The target is an AraC family ligand binding domain-containing protein from Vibrio.

Target sequence: MPDTVRDVNQHFWSSKIIPYLTIRTTHNSAQSYKAHSHSELSLGIIESGITQLSMPDREIVLKKGDIILIEPNMVHACNPVGGMSRSYHMLYIDNVWCCNVLSKLYGCEITKYSCDLNLFFATESDTNLSDLILLLVNGGVHDVAIDVESYLFNLVSRFCFPQ

Starting minibinder sequence: MAQIPPRLAELFEEEPEVADDFEEVVEFLEEYIIDDPEVAERFLRFARDDAAEMEDDSDFRRAYHAGDNGETLYLDFSADGELEDVEVE

Structure prediction before any mutation:
């Protein structure tokens, strides 16, 4: 009887220094997922390979360098194309932190929000995000924590809106 | 006496083998990953939900790494997404 447990090549990263952020890093994985949702804001960054993002009203093919923002509670699935492996980071940001950012911006208590477009975006400035994440998960949190928080604050400020 | 978040206690009730390491899992989470019981509960709920969302029918392992110079927690899941074993390295 086989007793070996399959390694799915995933590492979750967390730090007491940035307690509102969790990062799931997937390396060369062909793992498939069911359609699902969660309360965290998600930011996906494709490092290699191709993945298909399925949502109720559309399907989008994502490739290296593409970044996707998935609003809380949006049903989605990110799956391999043709059984091919892909590598990516998924950043999960606590809902409470995001609401606090919006509360500061709008000057009142915000407890619900949605995100504009719910689509991927890739810019030259976002190549810095991949580098920040790699430093962060490789023991550099003390060096880059402020830059990461600033990026996420700006992201929420630009793309998320009170409901 | 240790105070265990209700949702974490529910998880360990469903996985009797993990019950023997129950306090060690809580201590690891608080010491190396998350030192707030509410945040620790959200972390474990999230990890369990992600495991249950996989389409594979086989048992699997994932790693959880503490940010700075931390240890690594390995979580073994059944194909149904239930936590079956925990190791710390």
């Amino acid at each position: 009887m086989p007793d070996t447990v399959r390694d799915v090549n995933q590492h979750f990263w967390s730090s007491k220094i940035i307690p509102y952020l969790t990062i799931r890093t997937t390396h060369n994985s062909a793992q498939s997922y069911k359609a699902h949702s969660h309360s965290e804001l998600s930011l996906g960054i494709i490092e290699s390979g191709i993945t298909q993002l399925s949502m109720p009203d559309r399907e989008i093919v994502l490739k290296k360098g593409d970044i996707i923002l998935i609003e809380p509670n949006m049903v989605h699935a990110c799956n391999p194309v043709g059984g091919m492996s892909r590598s990516y980071h998924m950043l999960y940001i606590d809902n409470v932190w995001c609401c606090n950012v919006l509360s500061k911006l709008y000057g009142c208590e915000i407890t619900k929000y949605s995100c504009d477009l719910n689509l991927f975006f890739a810019t030259e400035s976002d190549t810095n995000l991949s580098d920040l994440i790699l430093l962060l998960v490789n023991g550099g949190v003390h060096d880059v924590a402020i830059d990461v928080e600033s990026y996420l604050f700006n992201l929420v400020s630009r793309f998320c809106f009170p409901q | 006496m240790a105070q265990i978040p209700p949702r974490l206690a529910e998880l360990f009730e469903e996985e009797p083998e993990v019950a023997d390491d129950f306090e060690e899992v809580v201590e690891f989470l608080e010491e190396y990953i998350i030192d707030d019981p509410e945040v620790a509960e959200r972390f474990l709920r999230f990890a369990r939900d992600d495991a249950a969302e996989m389409e594979d029918d086989s048992d699997f392992r994932r790693a959880y790494h503490a940010g700075d110079n931390g240890e690594t927690l390995y979580l073994d899941f059944s194909a149904d997404g239930e936590l079956e074993d925990v190791e710390v390295e």

All structures and outcomes described here are computed predictions that have not been checked by experiment.

## Design 1

The binder bearing F43E, F46Q, E55F and A66M is predicted to engage the target far less tightly than the starting design, which remains the reference. In the reference, binder Phe46 rests against target Phe12, Glu40 and Tyr92, and binder Glu55 lies along target Ser32 to Lys34. The variant cannot be placed reliably, but polar replacements facing an aromatic surface are a plausible cause.

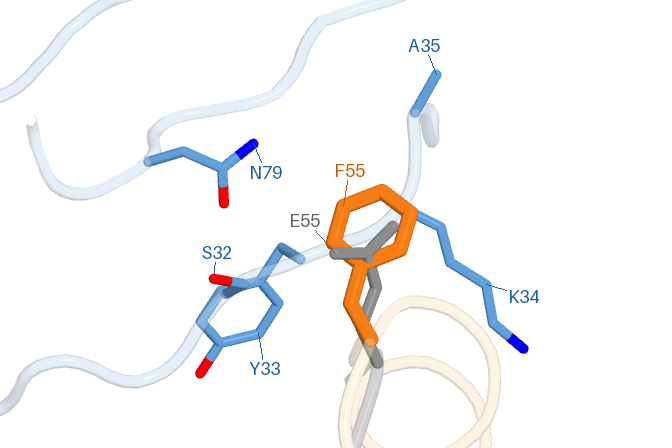
E55F is overlaid on the reference pose, with the old side chain gray, the new one orange and target residues, including Ser32, Tyr33 and Lys34, blue. The close-ups each come from a single predicted structure, whose polar contacts are dashed; some don't hold up in repeat predictions, and the text doesn't count them.

## Design 2

As far as predicted binding goes, F43M with R62I is about neutral, and neither is kept. Binder Met43 reaches target Ser14, whereas the phenylalanine only grazes target Phe12. Binder Ile62 retains the arginine's contact with Phe12 but loses its hydrogen bond to target Gln10. Binder Asp50 now bonds to that glutamine, which may compensate.

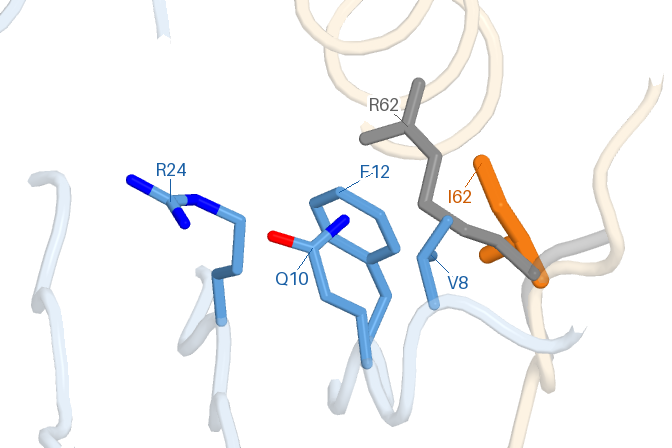
R62I is shown with target Val8, Gln10, Phe12 and Arg24.

## Design 3

The computed effect of D56Y and D68Q on binding, judged against the reference, is a large reduction. In the reference, binder Asp56 forms a salt bridge with target Arg6, and binder Asp68 hydrogen-bonds to target His142. Losing these negative charges may matter, but the variant's placement is too uncertain to tell.

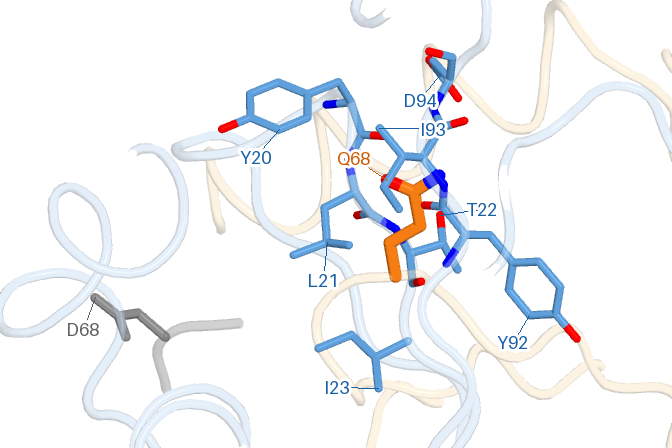
D68Q is overlaid on the reference pose, with target Tyr20, Thr22, Tyr92 and Asp94.

## Design 4

Following D50W and A63W, the target is expected to be bound less well than by the reference. Binder Asp50 originally forms a salt bridge with target Arg24, while the backbone of binder Ala63 pairs with target Gln10 and Phe12. No dependable complex emerges, and the bulky tryptophans may crowd these sites.

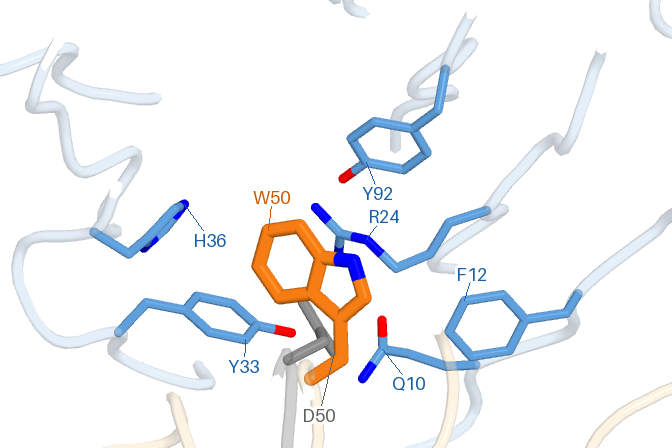
D50W is shown with target Phe12, Arg24, Tyr33 and His36.

## Design 5

In the variant with E30R, D35E, M54L and R62I, modelled recognition of the target is poorer than in the reference. Binder Glu30 and Asp35 have little or no target contact to lose, whereas binder Met54 nestles among target Val8, Gln31 and Tyr33. A branched leucine might fit there less well, and R62I is tolerated in design 2, but without a trustworthy structure the cause stays open.

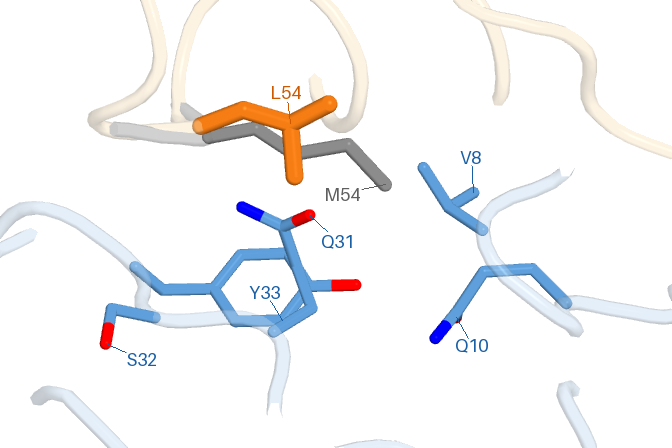
M54L is shown with target Val8, Gln31 and Tyr33.

## Design 6

According to the prediction, the variant with F46L and D68E binds the target far better than the reference, and it becomes the new reference. Binder Leu46 keeps the contact with target Tyr92 and exchanges target Phe12 and Glu40 for Thr22, while binder Ala47 settles against Phe12. Binder residue 68 leaves target His142 and hydrogen-bonds to target Ser15 and the backbone of Lys16 and Ile17. Both a smaller hydrophobic group on the helix and a longer acidic side chain in the loop could contribute.

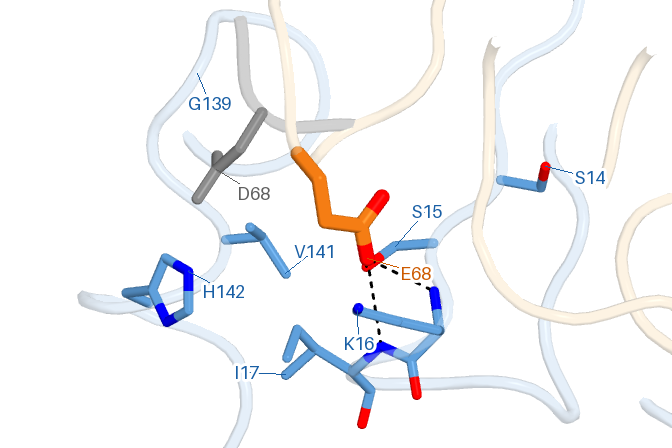
D68E is shown with target Ser15, Lys16, Ile17 and His142.

## Design 7

The binder bearing F43Y, R45L, D56W and F60A is predicted to engage the target far less tightly than the reference does. The mutations remove the charges that pair binder Arg45 with target Glu40 and binder Asp56 with target Arg6, along with the binder Phe60 ring that covers target Arg6 and Val8. The variant's position is unresolved, so blaming the lost salt bridges is an inference.

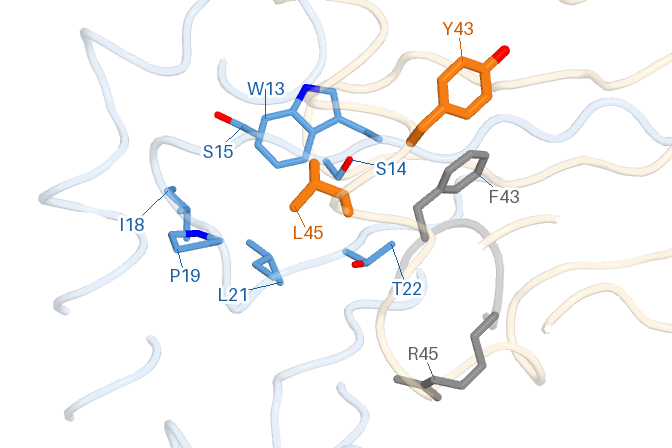
F43Y and R45L are overlaid on the reference pose, with target Trp13, Ser14, Pro19 and Thr22.

## Design 8

For modelled binding, F60T with A66S is beneficial, and both are carried forward. Binder Thr60 trades the ring's contacts for packing against target Val5 and a backbone hydrogen bond to target Arg6. Binder residue 66, previously marginal, now pairs its backbone with target Phe12. Binder Arg61 loses its backbone pairing, and binder Asp59 gains a salt bridge to Arg6. The binder strand appears to slide along the target, so the gain may extend beyond either side chain.

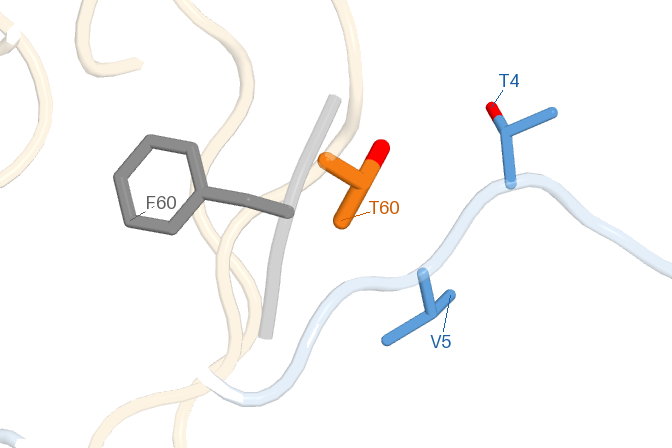
F60T is shown with target Thr4 and Val5, with the previous binder overlaid on the new pose.

## Design 9

The predicted effect of A47K and A52S on binding is a reduction relative to the reference. Binder residue 47 still meets target Phe12, and binder residue 52 keeps its backbone hydrogen bond to target Lys34, so the contacts do not explain the loss. A charged lysine beside the aromatic ring may be costly to shield from water.

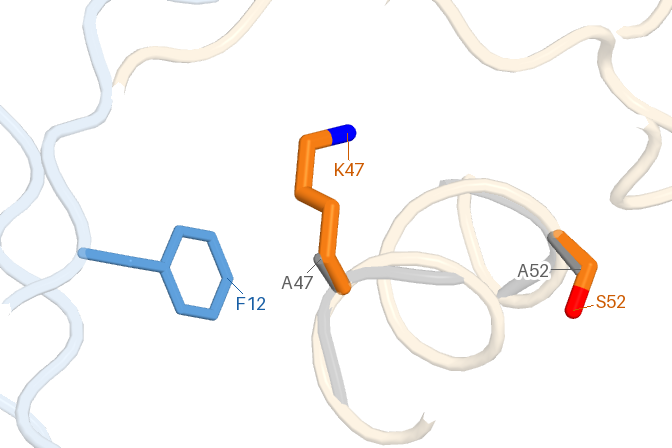
A47K and A52S are shown with target Phe12.

## Design 10

Following M54A, D59P, A63P and E68D, the target is expected to be bound about as well as by the reference, which is retained. Binder Ala54 no longer reaches target Val8, and binder Pro59 replaces the salt bridge to target Arg6 with a backbone hydrogen bond. Binder Pro63 engages target His11 and Phe12, and binder Asp68 keeps target Ser15 while adding Lys16. These gains and losses may cancel.

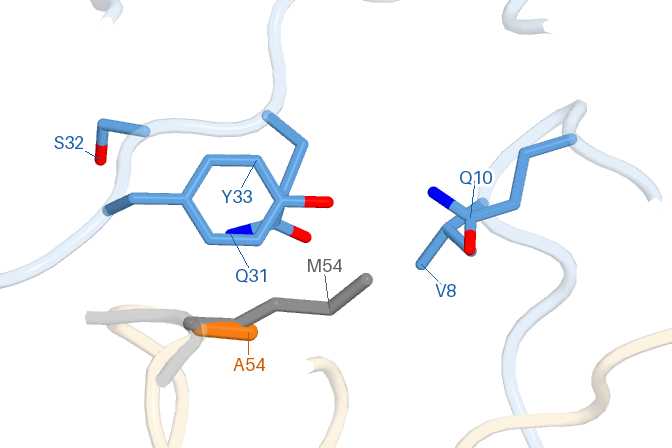
M54A is shown with target Val8, Gln31 and Tyr33.

## Design 11

In the variant with M54V and S66A, computed recognition of the target is poorer than in the reference. Binder Ala66 preserves the backbone bond to target Phe12, but binder Val54 loses target Val8, and binder Asp59 loses its salt bridge to target Arg6. Design 10 tolerates similar losses, so they are at most a partial explanation.

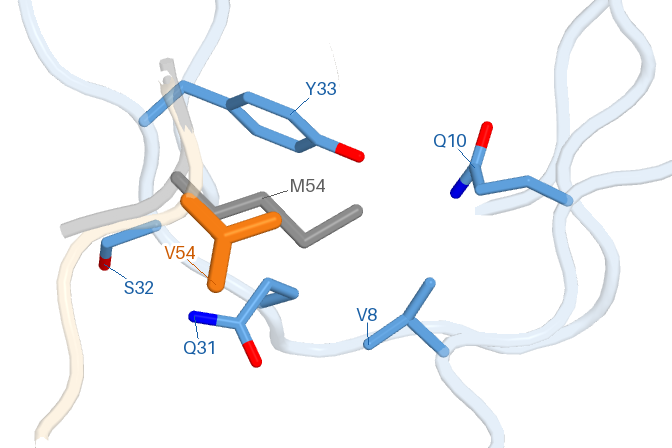
M54V is shown with target Val8, Gln31 and Tyr33.

## Design 12

According to the prediction, the variant with I34N and A52S binds much like the reference, which stays in place. Binder Asn34 turns a glancing contact with target Ser14 into a hydrogen bond, while binder Ser52 keeps the backbone bond to target Lys34. Packing lost at target Val5 and Val8 may offset the gain. Tolerance of A52S here suggests, without proving it, that A47K is the liability in design 9.

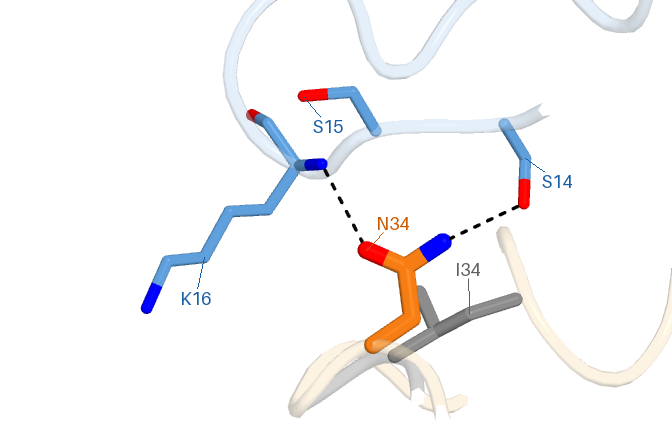
I34N is shown with target Ser14, Ser15 and Lys16.

## Design 13

The binder bearing L46I, A47L, D56N and Y64L is modelled as engaging the target about as tightly as the reference, and it is not adopted. Binder Ile46 still contacts target Thr22 and Tyr92, and binder Leu47 stays against target Phe12, suggesting that this surface accepts several aliphatic shapes. Binder Asn56 gains a hydrogen bond to target Arg6, while binder Leu64 gives up the tyrosine's side-chain and backbone hydrogen bonds.

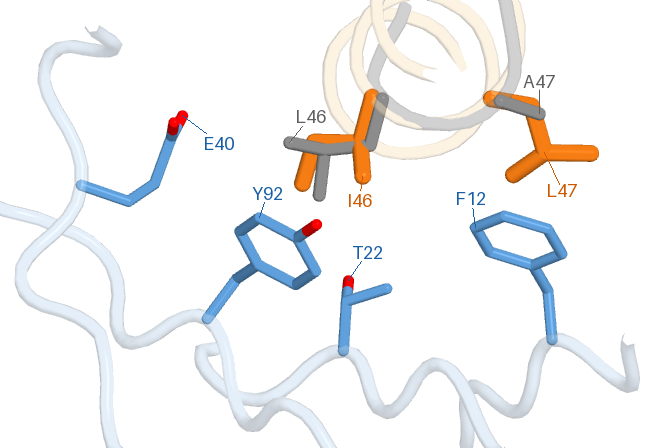
L46I and A47L are shown with target Phe12, Thr22, Glu40 and Tyr92.

## Design 14

As far as predicted binding goes, the combination of F43M, D50L, Y64I and H65S is beneficial, and it becomes the reference. Binder Met43 extends from target Phe12 to Trp13 and Ser14. Binder Leu50 forfeits the salt bridge to target Arg24 but still lies against target Phe12, Arg24 and Tyr33, and adds His36. Binder Ile64 leans on Phe12 in place of the tyrosine's hydrogen bonds, while binder Ser65 bonds to target His11 and the backbone of Phe12 and Ser14. Better nonpolar burial around Phe12 is a plausible reason, although no mutation is isolated.

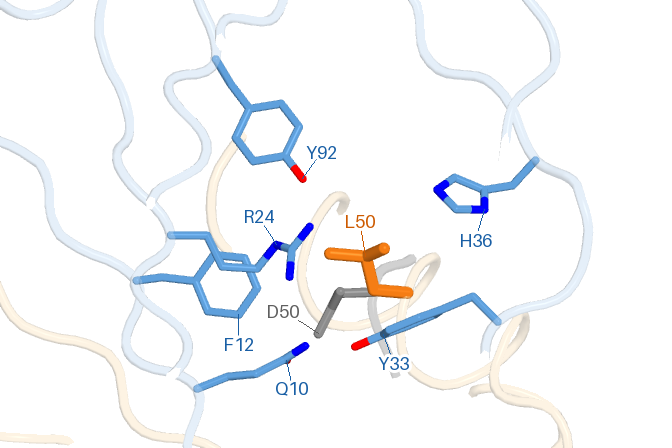
D50L is shown with target Phe12, Arg24, Tyr33 and His36.

## Design 15

The computed effect of A40F and D59P on binding is a large reduction from the reference. Binder residue 40 makes no lasting target contact in either form, and binder Pro59 keeps target Val5 and Arg6 while adding Asp3. Some contacts elsewhere disappear, including that of binder Leu50 with target His36, but they hardly explain so large a drop. Since design 10 tolerates D59P, the bulky phenylalanine may be disturbing the binder's own fold.

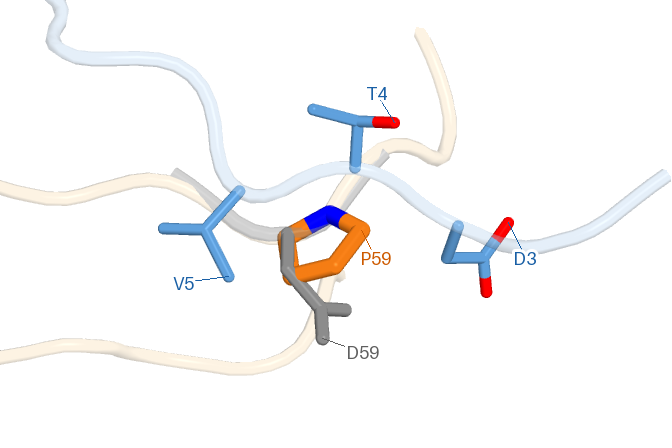
D59P is shown with target Asp3, Thr4 and Val5.

## Overall result

Design 14 is the best overall and is predicted to bind far better than the start. It carries F43M, F46L, D50L, F60T, Y64I, H65S, A66S and D68E.

Final sequence: MAQIPPRLAELFEEEPEVADDFEEVVEFLEEYIIDDPEVAERMLRLARDLAAEMEDDSDTRRAISSGENGETLYLDFSADGELEDVEVE

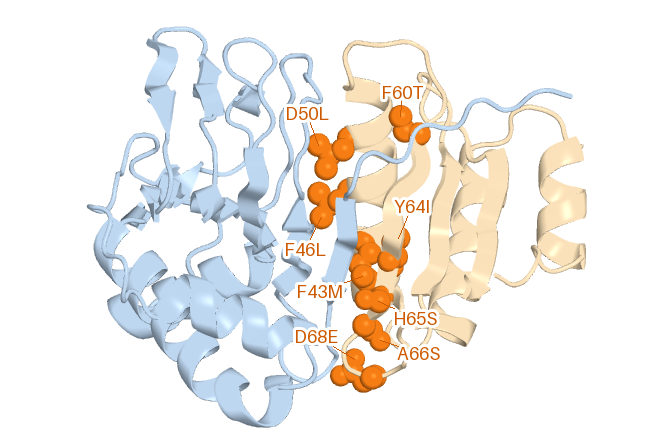
The final complex is shown with the target pale blue, the binder pale orange and side chains that differ from the start as orange spheres.

The predictions favor a binder helix that covers target Phe12, Tyr33 and Tyr92 with aliphatic side chains: methionine at binder position 43, leucine at 46 and 50, and a nonpolar residue at 47. Beside it, binder residues 61, 63 and 65 pair their backbones with the target between Arg6 and Ser14, and the better designs replace rings at binder positions 60, 64 and 65 with threonine, isoleucine and serine. Binder Met54 fills the space by target Val8 and Tyr33.

Around this core, the predictions favor polar partners: binder Arg45 for target Glu40, a small acidic or polar residue at binder position 56 for target Arg6, and an acid at binder position 68 for target Ser15 and Lys16. They argue against aromatic residues at binder positions 40, 50, 56 and 63, and against charged or strongly polar ones at 43, 46 and 47, although each warning rests on mutations made in combination.